# Exploring a minibinder interface with ribosomal protein bS16

The target was bS16, a protein of the bacterial small ribosomal subunit, and the starting design was a helical minibinder of 94 residues.

Target: MATTIRLTRTGAKKQPSYRVVVADSRYPRDGRHIEIIGYYNPTREPVELKINEEKALKWLRQGAQPSDTVKYLLTKAGVMEKFKASAGK

Starting design: HKSEKRKRVLRRIRNHLKFMKDFLSHYFGEDEGKEVFEEFDELMEELKEGDISSKELRKRFRKIRRMIKEKKPDLIEDVYFEVMEDLIDEFEDQ

Structure prediction before any mutation:
């Protein structure tokens, strides 16, 4: 029903690492997910952010709602700019 | 001699605070966020000096979190807090 794009933690304590995932909004953050669309490793230098642009755009166009953090990350990756350009009429 | 490791962890903490501040700048108006961003800037400057204790760092971060939560209670996500807690824990170990 409602889908979100959010971060799911995969790193051990003191080793923060996250997947960017599409999931059902009713499930817990670290529960089941529909699809992985990227990775976010915030303590790397430089910060590691990898987004599969095609998958991200597909889900955004289908109405998936990114969390505020994911929206920011997608903006940094240039995905939100492309989504807004294709969505405007 | 762990001076270099300590400096690296403080740099990572400062970088994460920069990231948080930039994220927040998309959601706060300039006047609305002034106090919060001043707290960010003050903390980041102290981190450059490197004299701060892990206890003081947590205290300052918790103050920043409270200020954010007071203005936009649903904005701050657990991810930002989890990363900072991990970094401060690592700093404490140094």
């Amino acid at each position: 029903m409602a889908t979100t794009i959010r971060l799911t933690r995969t790193g051990a304590k003191k080793q923060p690492s996250y997947r960017v995932v599409v999931a059902d909004s009713r499930y817990p953050r670290d529960g089941r997910h529909i699809e992985i669309i990227g990775y976010y490793n915030p303590t790397r230098e430089p910060v590691e952010l990898k987004i599969n642009e095609e998958k991200a755009l597909k889900w955004l166009r289908q109405g998936a709602q990114p969390s505020d953090t994911v929206k920011y990350l997608l903006t940094k990756a240039g995905v939100m700019e492309k989504f807004k350009a294709s969505a405007g009429k | 001699h762990k001076s270099e490791k300590r400096k690296r962890v403080l740099r990572r903490i400062r970088n994460h605070l920069k990231f948080m501040k930039d994220f927040l700048s998309h959601y706060f108006g300039e006047d609305e966020g002034k106090e919060v961003f001043e707290e960010f800037d003050e903390l980041m400057e102290e981190l450059k000096e490197g004299d701060i204790s892990s206890k003081e760092l947590r205290k300052r971060f918790r103050k920043i979190r409270r200020m954010i939560k007071e203005k936009k209670p649903d904005l701050i996500e657990d991810v930002y807090f989890e990363v900072m807690e991990d970094l401060i824990d690592e700093f404490e170990d140094q």

Binder helix 1 ran from the target loop bearing Thr43 and Glu45 to the helical surface around Tyr72. Binder helix 4 lay against target Leu7, Tyr18 and the Lys14–Pro16 loop, while the loop preceding helix 4 met target Asp68 and Thr69.

All structures and binding changes here were computed, not measured in a laboratory. Each variant was built from and compared with the incumbent, the best design so far. Substitutions always refer to the binder.

## 1. F23Y + E82Y + D86Q

Binder Phe23 packed against target Asp68 and Tyr72. Glu82 paired with target Arg29 and hydrogen-bonded to Tyr18, and Asp86 paired with target Arg9.

Predicted binding was weaker, with no reliable placement of the binder. Removing both acids from a basic patch may have contributed.

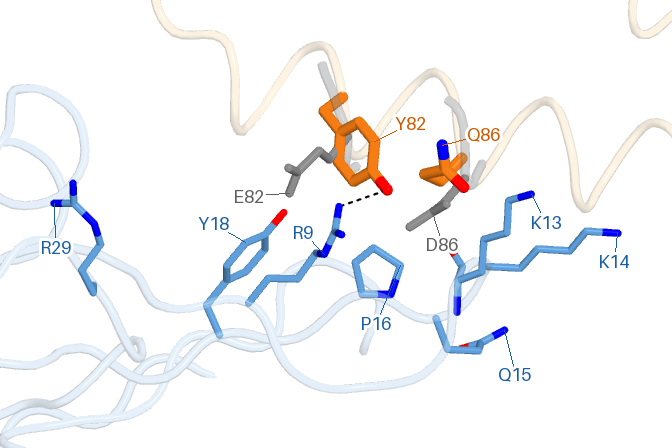
E82Y and D86Q near target Arg9, Tyr18 and Arg29, with old side chains gray, new ones orange and target residues blue. Here and below, any dashes link polar atoms that lie close in one sampled model; a bond that most other predictions lack is treated as absent in the text.

## 2. D22W + V79Q

Binder Asp22 contacted target Tyr72 and Lys76, while Val79 rested on target Leu7 and Tyr18.

The variant was predicted to bind more weakly, and its pose was uncertain. Tryptophan may have been too bulky, or glutamine too polar for valine's hydrophobic site.

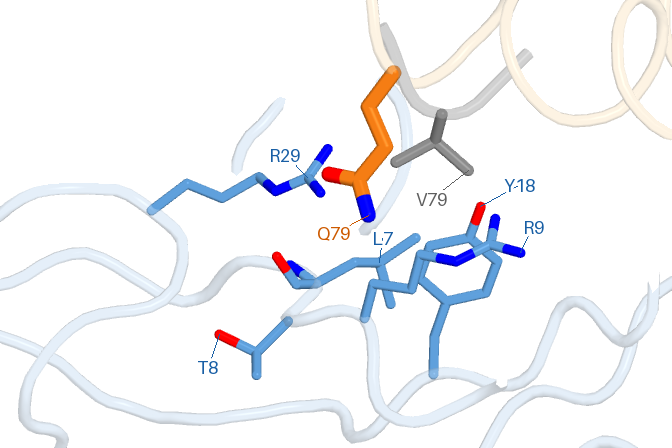
V79Q near target Leu7 and Tyr18, with the variant overlaid on the earlier design's pose.

## 3. R12L

Binder Arg12, in helix 1, lay against target Thr43 and hydrogen-bonded to its backbone.

Predicted binding was stronger, making this the incumbent. Leu12 packed on target Thr43 and Glu45, suggesting that compact nonpolar contact was worth more than the hydrogen bond.

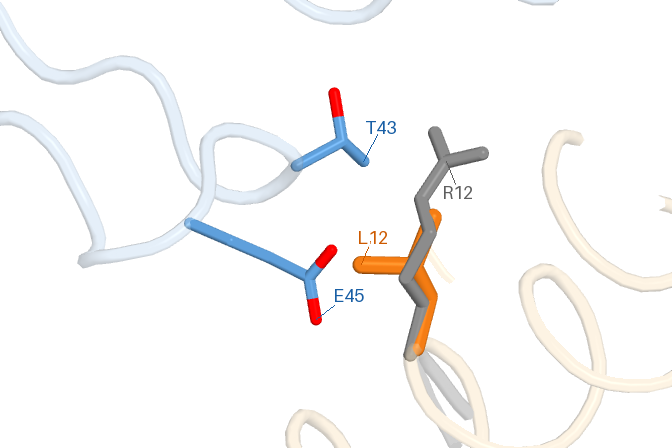
R12L beside target Thr43 and Glu45.

## 4. D22G + D86Y

Binder Asp22 packed on and hydrogen-bonded to target Tyr72. Asp86 formed a salt bridge with target Arg9 and touched Lys14 and Pro16.

The pair was computed to be favorable and was kept. Tyr86 spread across target Lys14, Gln15, Pro16 and Thr43. Gly22 only grazed target Tyr72, which gained hydrogen bonds to the backbone of binder Phe19 and Phe23. Broader packing or extra room for that target ring could explain the gain, despite the lost salt bridges to Arg9 and Lys14.

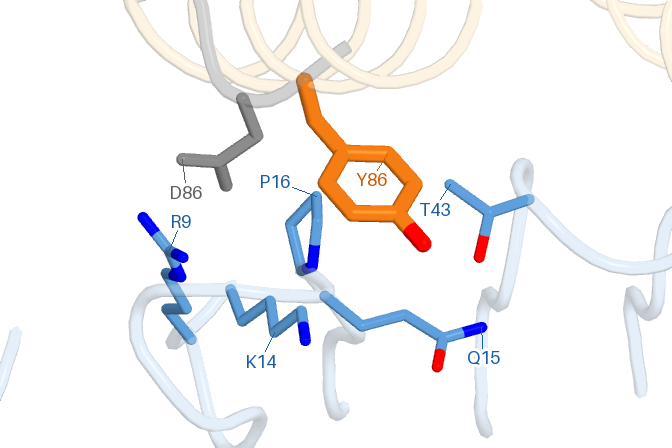
D86Y among target Arg9, Lys14, Gln15, Pro16 and Thr43.

## 5. R11H + V79M + Y86Q

Binder Arg11 paired with target Glu45, Val79 packed on target Leu7 and Tyr18, and Tyr86 covered the target's Pro16 loop.

This combination was predicted to bind more weakly. Met79 additionally reached target Tyr40, but His11 lost the salt bridge. Gln86 hydrogen-bonded to the target Lys13 backbone and packed only on Pro16. The losses probably outweighed the additions.

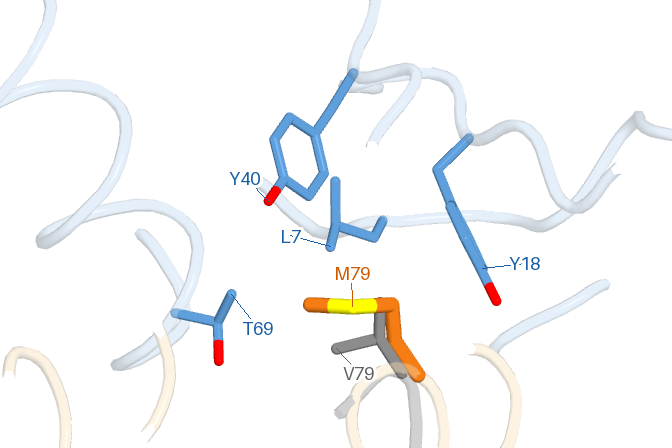
V79M among target Leu7, Tyr18, Tyr40 and Thr69.

## 6. F23I + E82Q + Y86N + L87V

Binder Phe23 lay on target Asp68 and Tyr72, and Glu82 now engaged target Arg9 and Tyr18. Tyr86 covered the target's Pro16 loop, while Leu87 brushed target Thr43.

Predicted binding was far weaker, and no dependable pose emerged. Losing two aromatic rings and a charge together plausibly undermined both contacting helices.

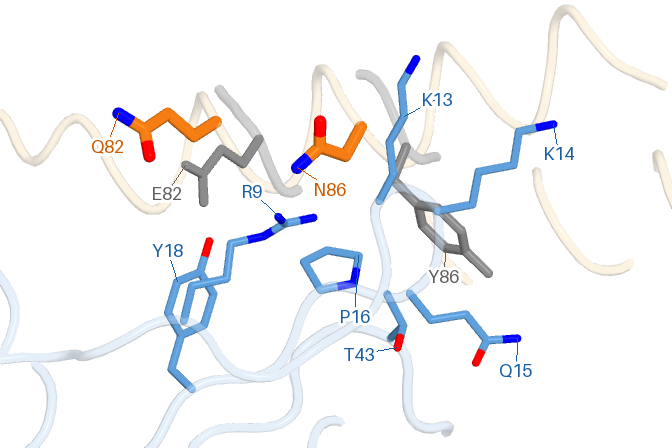
Y86N and E82Q near target Arg9, Pro16 and Tyr18.

## 7. F23Q + L75A + Y86F

Binder Phe23 packed on target Asp68 and Tyr72, Leu75 grazed target Asp68, and Tyr86 spanned target Lys14–Pro16 and Thr43.

The variant was predicted to bind much more weakly and could not be placed confidently. Exchanging the ring at 23 for a polar amide was the most drastic chemical change, although the milder substitutions could not be cleared.

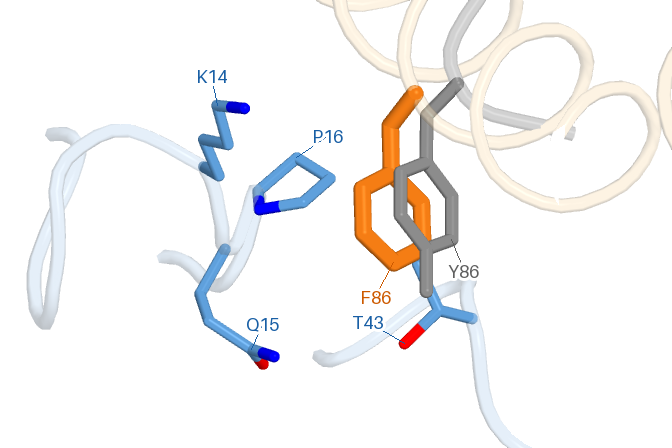
Y86F beside target Lys14, Gln15, Pro16 and Thr43.

## 8. F28L + F61I + I76D + Y80Q

Binder Phe28, Phe61 and Ile76 had no persistent target contacts. Tyr80 packed on and hydrogen-bonded to target Thr69.

The set was computed to be favorable and became the incumbent. Asp76 packed on target Asp68 and formed backbone hydrogen bonds with Asp68 and Thr69. Gln80 kept its hydrogen bond, and binder Leu75 settled onto target Asp68. A better-seated binder loop may have been responsible, even though the backbone bonds to target Tyr72 disappeared.

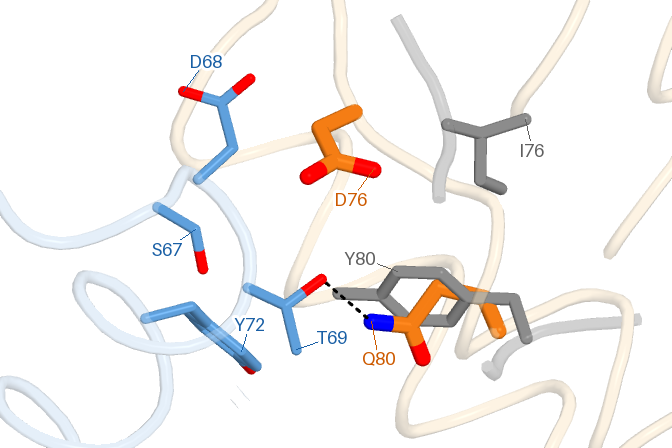
Y80Q and I76D near target Ser67, Asp68, Thr69 and Tyr72.

## 9. L12W

Binder Leu12 was packed against target Glu45.

Predicted binding was weaker. Trp12 hydrogen-bonded to that glutamate in place of packing on it. As with arginine earlier, a larger hydrogen-bond donor seemed to suit this site less than leucine.

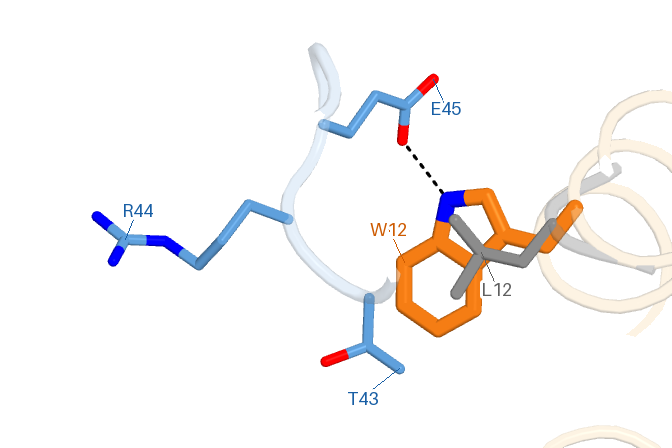
L12W beside target Thr43, Arg44 and Glu45.

## 10. L75E + Y86Q

Binder Leu75 rested on target Asp68, and Tyr86 on target Lys14–Pro16 and Thr43.

The pair was computed to be strongly unfavorable. Glu75 paired with target Arg6, while binder Asp76 lost its hold on target Asp68 and binder Asp74 moved close to that like charge. Gln86 retained only target Pro16. Both the shifted loop and the reduced packing probably mattered.

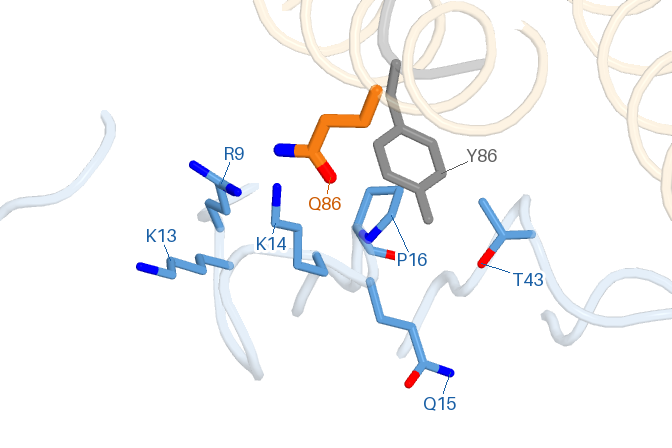
Y86Q near target Lys14, Gln15, Pro16 and Thr43.

## 11. S25K + H26F

In binder helix 1, Ser25 made no lasting target contact, and His26 packed on target Tyr72.

The variant was predicted to bind more tightly and was carried forward. Phe26 packed on target Lys71, Tyr72 and Thr75, and binder Leu87 regained target Thr43. Lys25 stayed out of contact, so the more hydrophobic ring was the likelier contributor, though it was not tested alone.

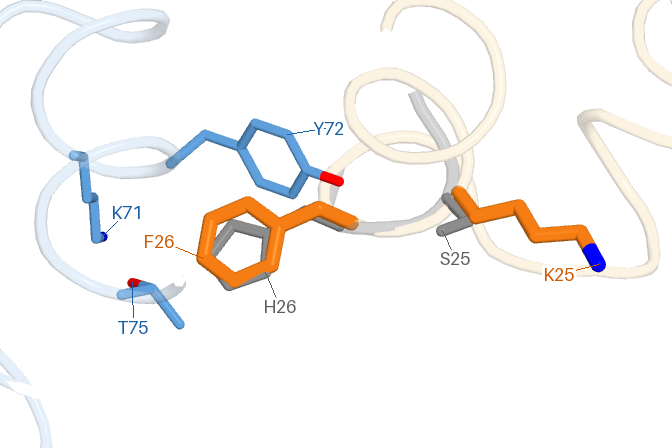
H26F and S25K near target Lys71, Tyr72 and Thr75.

## 12. N15Q + F19L + F26W + Y27F

Binder Asn15 skimmed target Glu45, and Phe19 packed on target Tyr40, Tyr72, Leu73 and Lys76. Phe26 covered target Lys71, Tyr72 and Thr75, while Tyr27 hydrogen-bonded to the target Asp68 backbone.

Predicted binding was much weaker. Gln15 reached target Arg44 and Val47, but Leu19 lost target Leu73 and Lys76, and Trp26 lost target Lys71. Phe27 lacked the hydroxyl needed for its predecessor's hydrogen bond. The fit apparently loosened along helix 1.

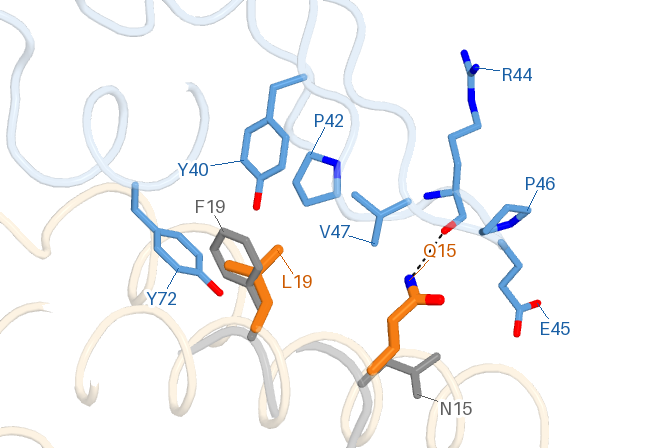
F19L and N15Q near target Tyr40, Arg44, Val47 and Tyr72.

## 13. R11N + L12H + G22F + Y86S

Binder Arg11 and Leu12 both engaged target Glu45. Gly22 grazed target Tyr72, and Tyr86 packed on target Gln15, Pro16 and Thr43.

These substitutions were computed to be highly unfavorable. His12 hydrogen-bonded to target Glu45 and Phe22 packed on target Tyr72. However, Asn11 lost the salt bridge, Ser86 kept only target Pro16, and binder Phe26 left target Lys71, probably costing more than was gained.

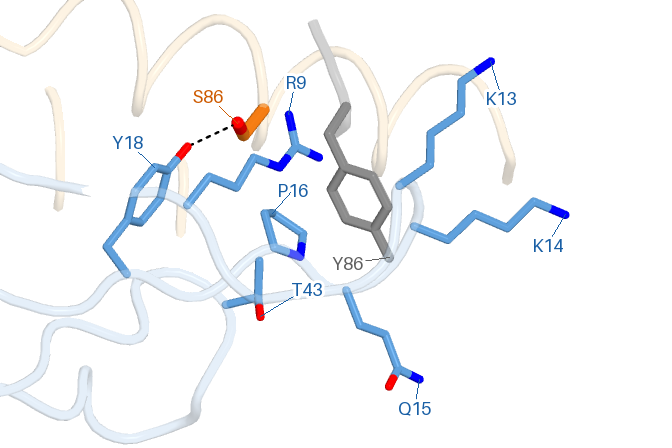
Y86S near target Gln15, Pro16 and Thr43.

## 14. H16N + V36I + S54A

Binder His16 lightly touched target Tyr40, while Val36 and Ser54 had no regular target partners.

Predicted binding was essentially unchanged, and the incumbent stayed. None of the replacements held a target contact, consistent with these positions contributing little to the interface.

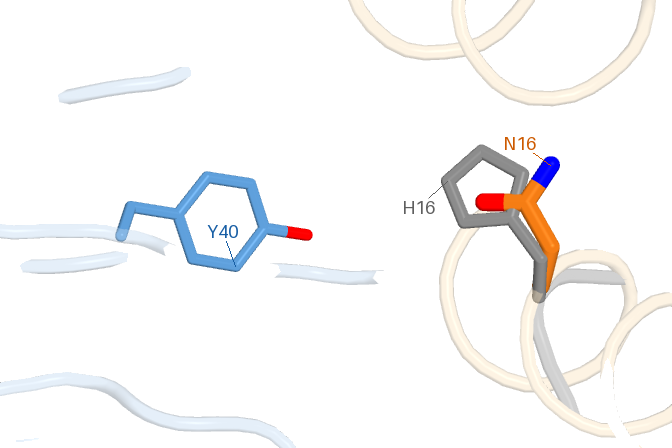
H16N near target Tyr40.

## 15. H1S + R8K + E77T

Binder Arg8 formed a salt bridge with target Glu45. His1 had no stable target contact, nor by now did Glu77.

The variant was predicted to bind more tightly and replaced the incumbent. Lys8 only brushed target Glu45, and Ser1 and Thr77 found no partners. The contacts did not explain the gain.

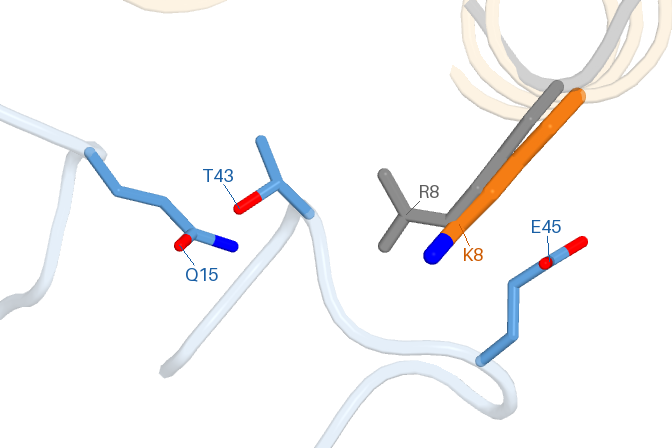
R8K near target Gln15, Thr43 and Glu45.

## 16. K8M

Binder Lys8 made only glancing contact with target Glu45.

The substitution was computed to be roughly neutral and was not kept. Met8 made no sustained contact, while binder Arg11 added packing on target Glu45. A positive charge at 8 appeared dispensable.

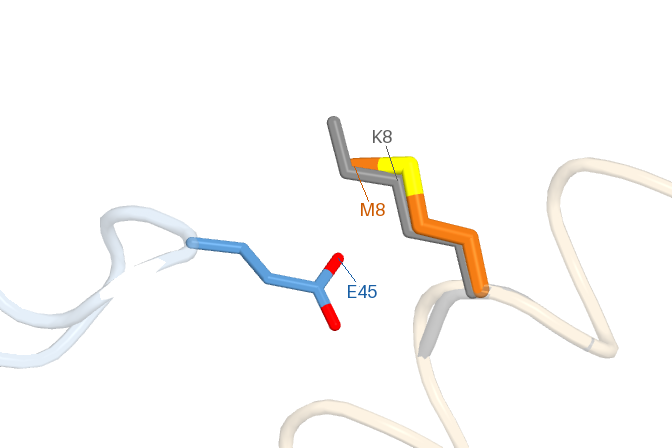
K8M near target Glu45.

## 17. K8R + L75Y

Binder Lys8 grazed target Glu45, and Leu75 packed on target Asp68.

Predicted binding was weaker. Arg8 restored its salt bridge, but Tyr75 scarcely reached target Asp68 and binder Leu87 lost target Thr43. Poorer packing may have been the cause, although arginine could also have contributed.

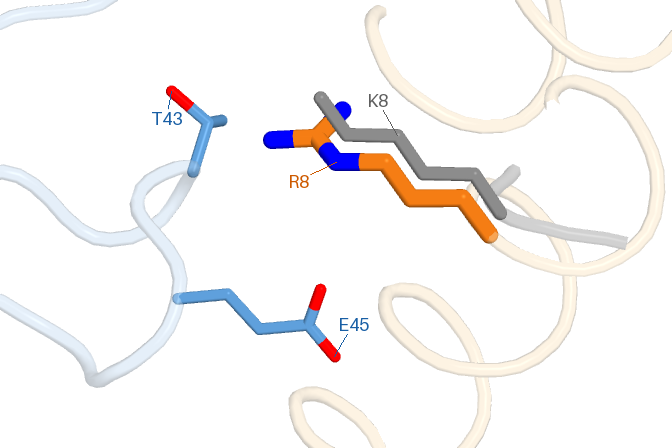
K8R near target Thr43 and Glu45.

## The resulting design

The best design was variant 15, which accumulated the substitutions from variants 3, 4, 8, 11 and 15. It had a confidently modelled interface and was predicted to bind far more tightly than the starting design.

Final design: SKSEKRKKVLRLIRNHLKFMKGFLKFYLGEDEGKEVFEEFDELMEELKEGDISSKELRKRIRKIRRMIKEKKPDLDTDVQFEVMEYLIDEFEDQ

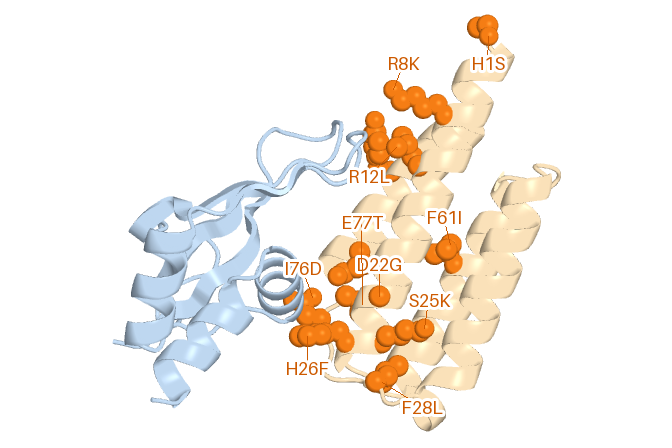
The final complex, with the target pale blue, the binder pale orange and side chains that differ from the start shown as orange spheres.

## What the predictions favor against bS16

The predictions favored an aromatic face on binder helix 1, with Phe19, Phe23 and Phe26 around target Tyr72, Gly22 beside them, and Tyr27 bonding to the target Asp68 backbone. At target Glu45, they favored Arg11 for the salt bridge and compact, nonpolar Leu12 for packing, with no need for a salt bridge from position 8.

On binder helix 4, the preferred arrangement placed hydrophobic Val79 and Val83 against target Tyr18, acidic Glu82 at target Arg9, and the broad Tyr86 ring over target Gln15, Pro16 and Thr43, with Leu87 alongside. Binder Leu75, Asp76 and Gln80 held target Asp68 and Thr69 through packing and hydrogen bonds.

The predictions argued against tryptophan at binder position 12, bulky rings at 22, replacing Phe23 or Leu75, and smaller polar residues at 86. Only the first was tested alone, so the others remain inferences from combined substitutions. Across the series, a new hydrogen bond or salt bridge seldom appeared to repay lost packing.